# Reading a nanobody's grip on a ribosomal subunit interface protein, one mutation at a time

The surface covered here has two faces. One is a β-strand edge, rich in lysine, near the start of the target chain. The other is a helical face near its end, where lysine, asparagine, leucine and tyrosine side chains sit close together, with a short loop adding an aromatic and a leucine at the margin. The target is the ribosomal subunit interface protein from Candidatus Parcubacteria bacterium, and the sequence shown may be only one domain of it. The binder is a nanobody that approaches mostly with its second complementarity-determining loop, CDR2.

The structures are models, and whether each change helps or hurts binding is likewise a computed prediction that no experiment has tested.

Target sequence: MKIKFEKKYLNINPEQFMQREAGYAHIHSHHTNKYSFVRRMTRDHYPRFHVYVKSNDEMIEIDLHLDQKQTSYEGNHAHNAEYEGEQVEQEVARLKGLLNEIYKRQK

Starting nanobody: QVQLQESGGGLVQPGGSLRLSCAASGTISNLLDMGWYRQAPGKERELVASILNDYIGSYAESVEGRFTISRDNVKNTLYLQMNSLKPEDTAMYYCRDEENGSWGQGTQVTVSS

This is the structural model for those sequences.
Amino acid sequence: MKIKFEKKYLNINPEQFMQREAGYAHIHSHHTNKYSFVRRMTRDHYPRFHVYVKSNDEMIEIDLHLDQKQTSYEGNHAHNAEYEGEQVEQEVARLKGLLNEIYKRQK
Amino acid sequence: QVQLQESGGGLVQPGGSLRLSCAASGTISNLLDMGWYRQAPGKERELVASILNDYIGSYAESVEGRFTISRDNVKNTLYLQMNSLKPEDTAMYYCRDEENGSWGQGTQVTVSS
């Protein structure tokens, strides 16, 4: 899912927001030569939320998805069925709520 | 209690446009957190777009760049502008008040030649 808003309403640094407010870790991929942000749902490396941010003069975009790992070790198939759109929707709602709290502080 | 009523659905050709409306009536709330959902036959209901206040929008990957959620606070009306419609957009569309979980009754969108 993608969160979008205009800077004229809410002008933030999206990298600082993801790290300081939302609790995401900044990572770099040499495969794509891109920076992104991740937040683990458990102690395990997966599942995790994965975010790319994009900003221009007018708009900020936060693009969120869930990275799922299927373990081949134990046949843990129930794990894959549980990460569906609901988890992404809940995380989007959490991020939007954090953004709205920043907006209230600027008023 | 808030009552939600969708309108603006219909039959449209691929590449066409529709604008859905969701009117609030009854006990008026501020309607700060609203969403559009859709359900195709044999599928689960899915979130299409949501808006918090007037300015924080979110979109499903399948509709991003084609659909725009907006709100008119004077009319207490939520909109979904749907452009570049595809056959896979065919569904019953519902608005929802995300704060209290209220649903509208839905409006049918059919994209077919």

Numbering runs sequentially along each chain, so the nanobody positions do not follow a standard antibody scheme.

In the starting model, binder residues Gly57 and Tyr59 pair backbone to backbone with target Lys4 and Lys2, extending the strand edge. Binder Leu52, Asn53, Tyr55 and Ile56 face the target helices, and binder Ser58 rests on target Ile3. From the framework, binder Leu47 touches target Met1 and Glu89, while binder Glu64 forms salt bridges with target Lys2 and Lys4. Binder Glu61 lies near target Asp63, a pairing of like charges. This design is the first reference.

## 1. Leu52Asp

In silico, Leu52Asp should lower affinity for the target, and by a wide margin. Binder Leu52 sits in CDR2 and lies against target Lys96 and Asn100 on the helical face. With aspartate there, the model no longer settles on a reliable placement, so no replacement contacts can be read. An acid near a lysine might look attractive, but the loss of a greasy side chain probably matters more. The reference is unchanged.

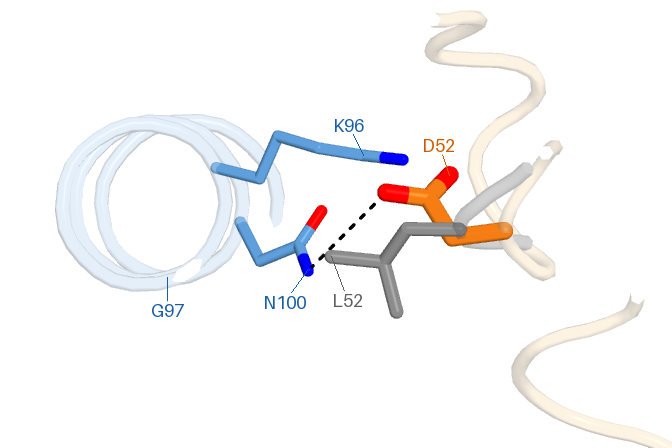
Close-up of Leu52Asp near target Lys96, Gly97 and Asn100, with the old side chain in gray, the new one in orange and the target's residues in blue. Each close-up shows one of several predicted models, with close polar atoms joined by dashes; the text follows the consensus of the predictions, so the two can differ.

## 2. Tyr55Asp

The computed verdict on Tyr55Asp is strongly reduced binding. Binder Tyr55, also in CDR2, packs against target Tyr9, Leu10 and Tyr103 and hydrogen-bonds to target Asn100. The aspartate version gives no dependable arrangement at the interface. One likely reason is its negative charge, which is poorly suited to a pocket lined by aromatic rings. The starting design remains the reference.

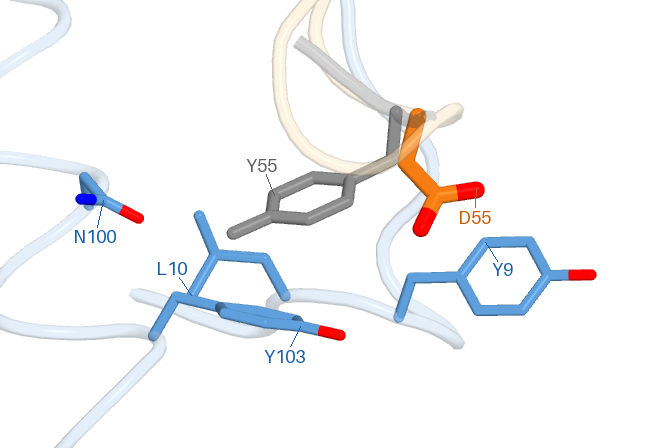
Close-up of Tyr55Asp beside target Tyr9, Leu10, Asn100 and Tyr103.

## 3. Leu52Ile and Ser58Asn

The modelled comment on Leu52Ile with Ser58Asn is that the pair seems to hurt binding badly. In the reference, binder Leu52 packs on target Lys96 and Asn100, while binder Ser58 sits against target Ile3 on the strand. Neither new side chain can be placed with confidence. Isoleucine is as greasy as leucine but differently shaped, and asparagine is larger than serine; either change could be responsible, and this round cannot separate them. The reference stays as it was.

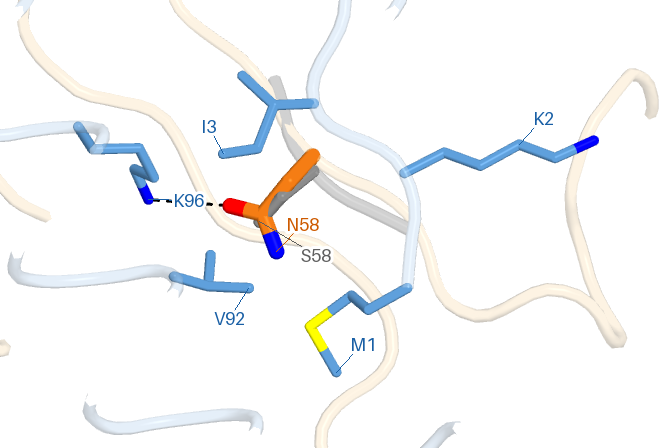
Close-up of Ser58Asn near target Met1, Lys2, Ile3, Val92 and Lys96.

## 4. Gly57Thr

As far as binding the target goes, Gly57Thr is predicted to be beneficial, a plain gain. Binder residue 57 pairs with target Lys4 through its backbone, and that pairing survives the change. The new contacts appear elsewhere: binder Asp33, in CDR1, forms a salt bridge with target Lys96, and the backbone of binder Leu47 hydrogen-bonds to target Glu89. The attraction of opposite charges between Asp33 and Lys96 may contribute, though the contacts do not show how threonine brings it about. The Thr57 design becomes the new reference.

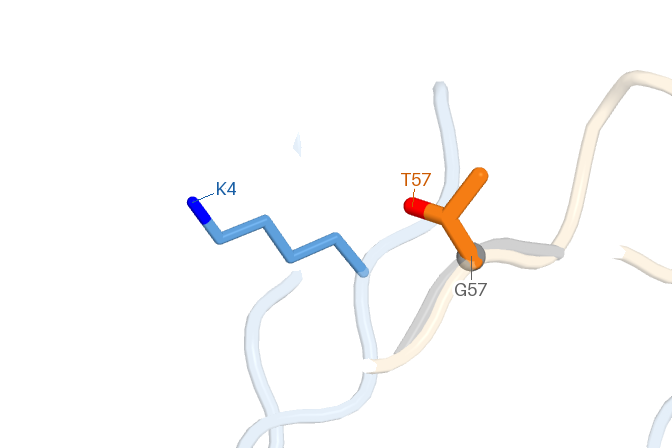
Close-up of Gly57Thr beside target Lys4.

## 5. Tyr55Met and Ser58Asp

In silico, Tyr55Met together with Ser58Asp should lower affinity for the target by a large amount. In the new reference, binder Tyr55 packs on target Tyr9 and Tyr103 and hydrogen-bonds to target Asn100, and binder Ser58 still rests on target Ile3. The double mutant yields no trustworthy placement for either residue. A charged aspartate facing a greasy isoleucine is an unfavorable match and may be part of the problem, but methionine's share is unknown. The Thr57 design remains the reference.

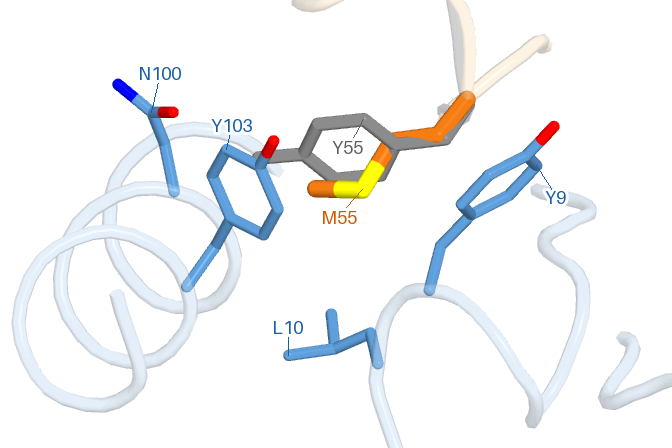
Close-up of Tyr55Met near target Tyr9, Leu10, Asn100 and Tyr103.

## 6. Tyr55Asn

The computed verdict on Tyr55Asn is essentially unchanged binding. Asparagine is much smaller than tyrosine, and the binder residue now packs only on target Tyr9, giving up target Tyr103 and the hydrogen bond to target Asn100. Meanwhile, the side chain of binder Thr57 gains a hydrogen bond to the backbone of target Lys4, which may offset some of the loss. It appears that position 55 can do without an aromatic ring in this background. With no clear gain, the reference is kept.

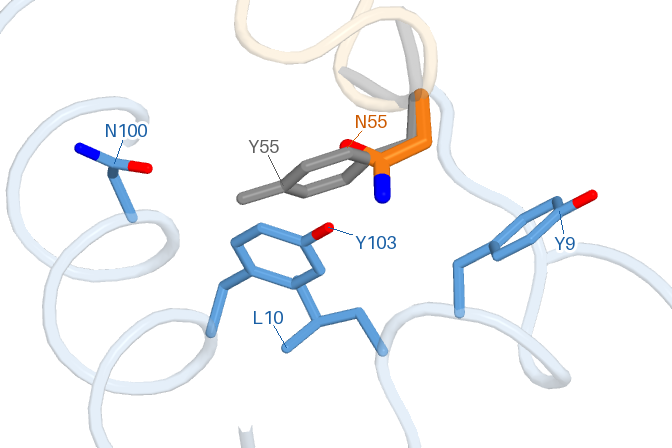
Close-up of Tyr55Asn beside target Tyr9, Leu10, Asn100 and Tyr103.

## 7. Asn53Tyr

The modelled comment on Asn53Tyr is that it seems to hurt binding badly. Binder Asn53 is a CDR2 residue that hydrogen-bonds to target Asn100. Tyrosine still packs on that same target residue, but the hydrogen bond is gone. A small polar side chain has been exchanged for a bulky aromatic one, and the extra size is a plausible cost here. The reference does not move.

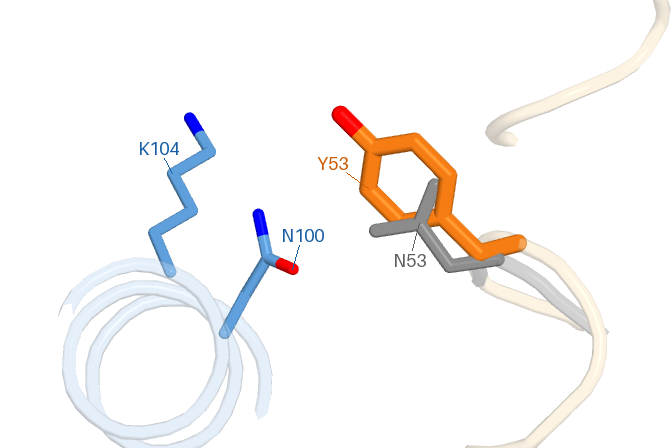
Close-up of Asn53Tyr near target Asn100 and Lys104.

## 8. Ser29Val and Tyr55Asn

As far as binding the target goes, Ser29Val with Tyr55Asn is predicted to be heavily detrimental. Binder Ser29 lies in CDR1 and has no steady contact with the target; binder Tyr55 packs on target Tyr9 and Tyr103 and hydrogen-bonds to target Asn100. The double mutant has no reliable placement. Tyr55Asn alone was about neutral against this same reference, so suspicion falls on Val29, or on the combination. The contacts do not explain why. The reference stays.

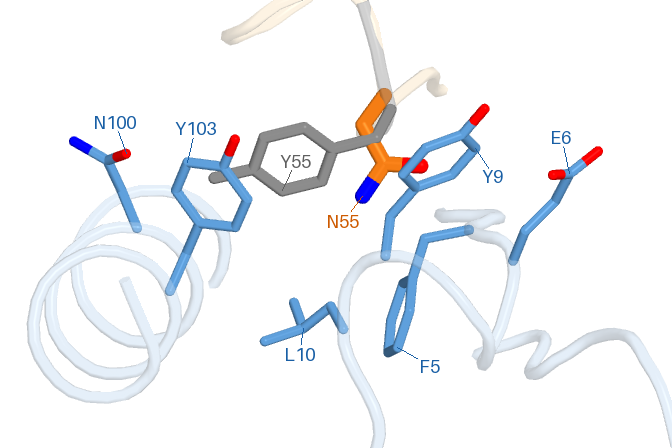
Close-up of Tyr55Asn near target Phe5, Glu6, Tyr9, Leu10, Asn100 and Tyr103.

## 9. Ser58Tyr and Tyr59Leu

In silico, Ser58Tyr combined with Tyr59Leu should lower affinity for the target substantially. These neighbors face the strand edge: binder Ser58 touches target Ile3, while binder Tyr59 pairs through its backbone with target Lys2 and packs on target Lys4. Neither replacement settles into a believable position. The pair adds bulk at 58 and removes an aromatic ring at 59; either could matter, and they are not tested apart here. The reference is retained.

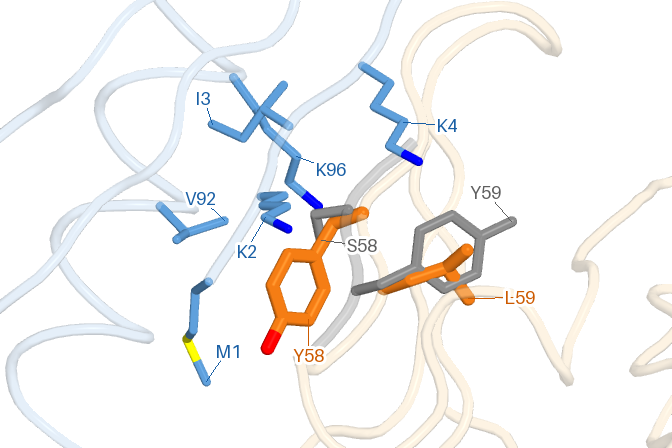
Close-up of Ser58Tyr and Tyr59Leu near target Met1, Lys2, Ile3, Lys4, Val92 and Lys96.

## 10. Asp33Trp

The computed verdict on Asp33Trp is strongly reduced binding. Binder Asp33, in CDR1, holds a salt bridge with target Lys96 in the reference. Tryptophan cannot make one, and the mutant has no confident placement. Tryptophan is also far larger than aspartate, so its bulk may count as much as the missing charge. The reference carries on unchanged.

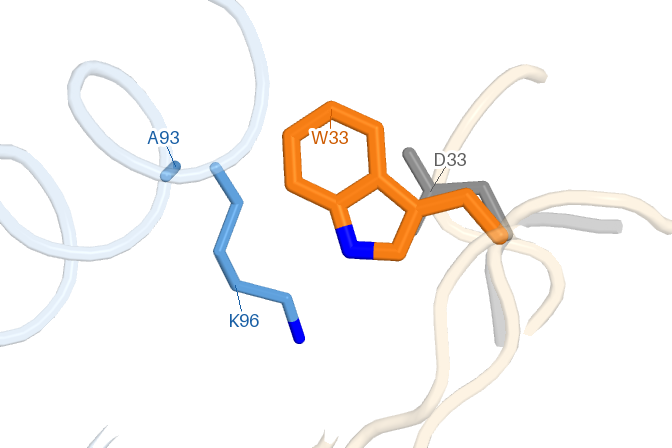
Close-up of Asp33Trp beside target Ala93 and Lys96.

## 11. Leu52Thr

The modelled comment on Leu52Thr is that it seems to hurt binding badly. Binder Leu52 again starts out packed on target Lys96 and Asn100, and the threonine version finds no dependable placement. Threonine is smaller and more polar than leucine, so it probably fills this spot less well. The reference holds.

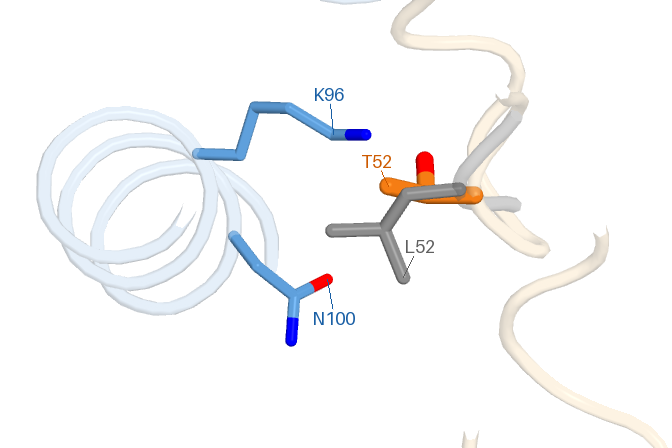
Close-up of Leu52Thr near target Lys96 and Asn100.

## 12. Ser58Trp

As far as binding the target goes, Ser58Trp is predicted to be severely detrimental. Binder Ser58 rests on target Ile3, and with tryptophan in its place the model gives no reliable interface. This time the mutation stands alone, so the loss belongs to it. Sheer size is the likely reason, since tryptophan is far larger than serine. The reference is unchanged.

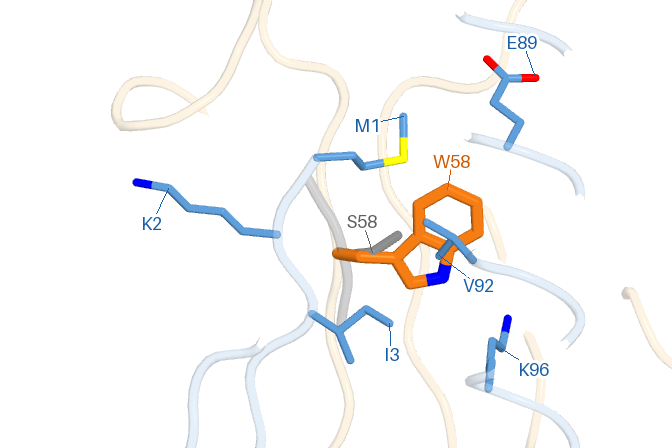
Close-up of Ser58Trp near target Met1, Lys2, Ile3, Glu89, Val92 and Lys96.

## 13. Tyr59Phe

In silico, Tyr59Phe should not appreciably alter affinity for the target. The mutation removes only a hydroxyl group. Binder residue 59 keeps its backbone pairing with target Lys2 and its packing on target Lys4, which suggests that the hydroxyl contributes little. The reference stays with tyrosine.

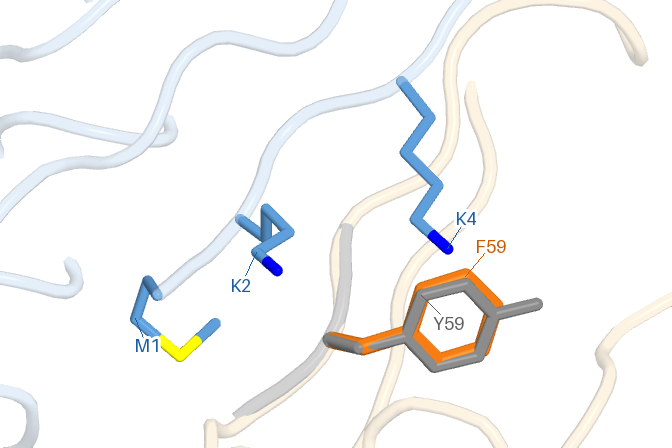
Close-up of Tyr59Phe beside target Met1, Lys2 and Lys4.

## 14. Tyr55Lys and Ser58Ala

The computed verdict on Tyr55Lys with Ser58Ala is improved binding, a plain gain. Binder Lys55 still packs on target Tyr9 and Tyr103, though the hydrogen bond to target Asn100 is lost. Binder Ala58 keeps its place against target Ile3. A positively charged side chain can sit favorably beside aromatic rings, and small, nonpolar alanine suits isoleucine, but the two mutations arrive together and neither can claim the gain. The design with Lys55, Thr57 and Ala58 becomes the reference.

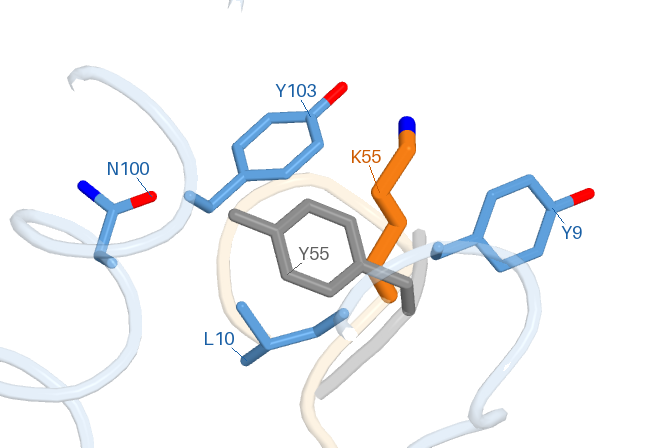
Close-up of Tyr55Lys near target Tyr9, Leu10, Asn100 and Tyr103.

## 15. Ser50Pro and Ile56Met

The modelled comment on Ser50Pro with Ile56Met is that the pair seems to hurt binding badly. Binder Ser50 hydrogen-bonds to target Lys96, while binder Ile56 packs among target Leu10, Lys96, Leu99 and Asn100. No trustworthy placement remains for either. Proline lacks serine's hydroxyl, which may cost the bond to Lys96, but the effect of methionine cannot be separated from it. The reference is kept.

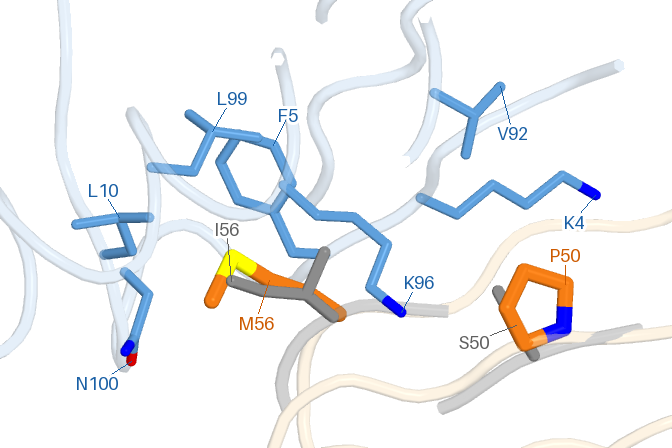
Close-up of Ser50Pro and Ile56Met near target Lys4, Phe5, Leu10, Val92, Lys96, Leu99 and Asn100.

## 16. Tyr59Phe, in the new reference

As far as binding the target goes, Tyr59Phe is again predicted to be about neutral. The backbone pairing between binder residue 59 and target Lys2 persists, while the packing on target Lys4 is no longer evident. Since the aromatic ring is retained, losing the hydroxyl again appears to matter little. The reference keeps Tyr59.

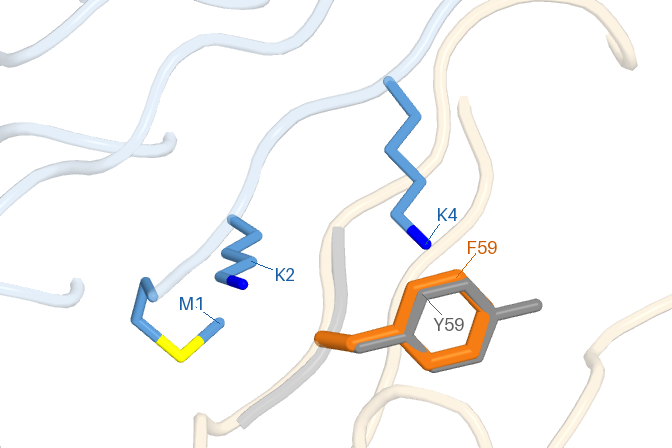
Close-up of Tyr59Phe beside target Met1, Lys2 and Lys4.

## 17. Ala58Pro and Tyr59Phe

In silico, Ala58Pro with Tyr59Phe should lower affinity for the target by a large amount. Binder Ala58 packs on target Ile3, and binder Tyr59 pairs with target Lys2 and packs on target Lys4; in the double mutant neither is placed reliably. Tyr59Phe alone is about neutral in this same reference, so Pro58, or its combination with Phe59, is the likelier source of the loss. Proline's rigidity is one possible reason. The reference remains.

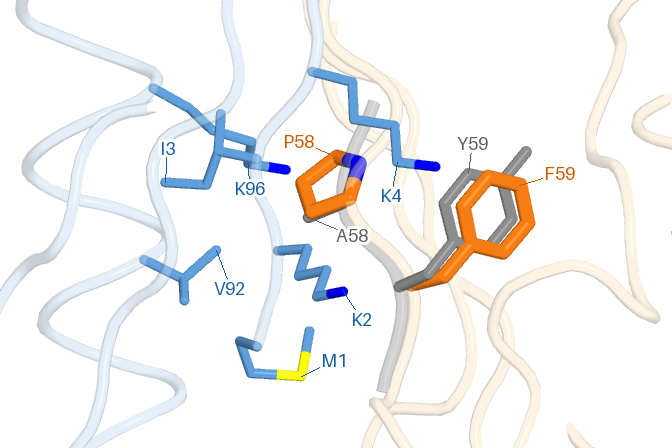
Ala58Pro and Tyr59Phe laid onto the earlier design's pose, near target Met1, Lys2, Ile3, Lys4, Val92 and Lys96.

## 18. Ile28Asp

The computed verdict on Ile28Asp is roughly unchanged binding. Binder residue 28, in CDR1, has no steady target contact before or after the mutation. The salt bridge between binder Asp33 and target Lys96 disappears from the model, yet the prediction hardly shifts. That bridge may therefore be helpful without being decisive. The reference keeps Ile28.

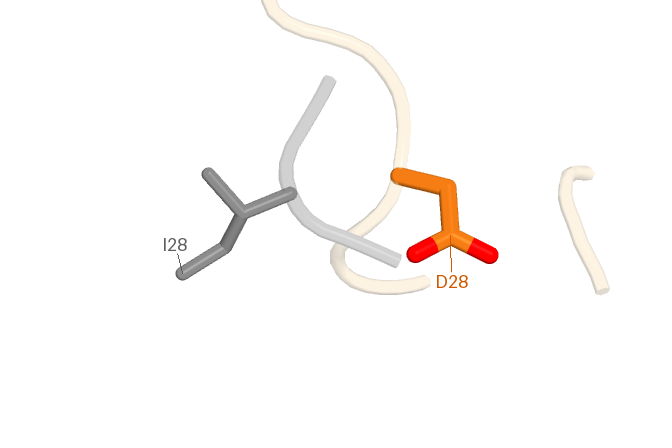
Close-up of Ile28Asp, with no target residue close enough to be drawn.

## The best design and what this target wants

The best design carries Tyr55Lys, Gly57Thr and Ser58Ala, and is predicted to bind far better than the starting nanobody.

Final nanobody: QVQLQESGGGLVQPGGSLRLSCAASGTISNLLDMGWYRQAPGKERELVASILNDKITAYAESVEGRFTISRDNVKNTLYLQMNSLKPEDTAMYYCRDEENGSWGQGTQVTVSS

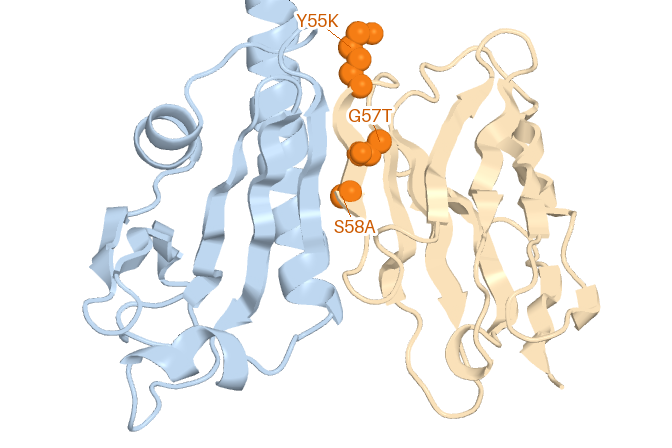
The whole final complex, with the target in pale blue, the binder in pale orange and the side chains that differ from the start as orange spheres.

The predictions favor a binder that pairs with the strand edge and sets a compact CDR2 against the helices. At binder position 52, they favor keeping leucine against target Lys96 and Asn100: aspartate and threonine each fare badly alone, and isoleucine fails in a pair. At 53, they favor a small polar asparagine over a bulky tyrosine.

Position 55 is more forgiving. Asparagine is tolerated once Thr57 is present, and lysine belongs to a successful pair, but aspartate is strongly disfavored in the starting background. At 57, threonine is the one replacement tried, and it helps while preserving the pairing with target Lys4.

At 58, beside target Ile3, the predictions favor something small. Serine and alanine both fit, tryptophan clearly does not, and the larger, charged or rigid alternatives all appear in losing pairs. At 59, an aromatic ring suffices, with or without its hydroxyl; leucine has been tried only alongside another change.

Binder Asp33 is best left alone: tryptophan is strongly disfavored there, even though the salt bridge to target Lys96 seems dispensable. Ser50 and Ile56 also deserve caution, since changing them together is costly. Binder Glu64, which bridges target Lys2 and Lys4, and binder Glu61, close to the like-charged target Asp63, were never varied, so their worth remains an open question.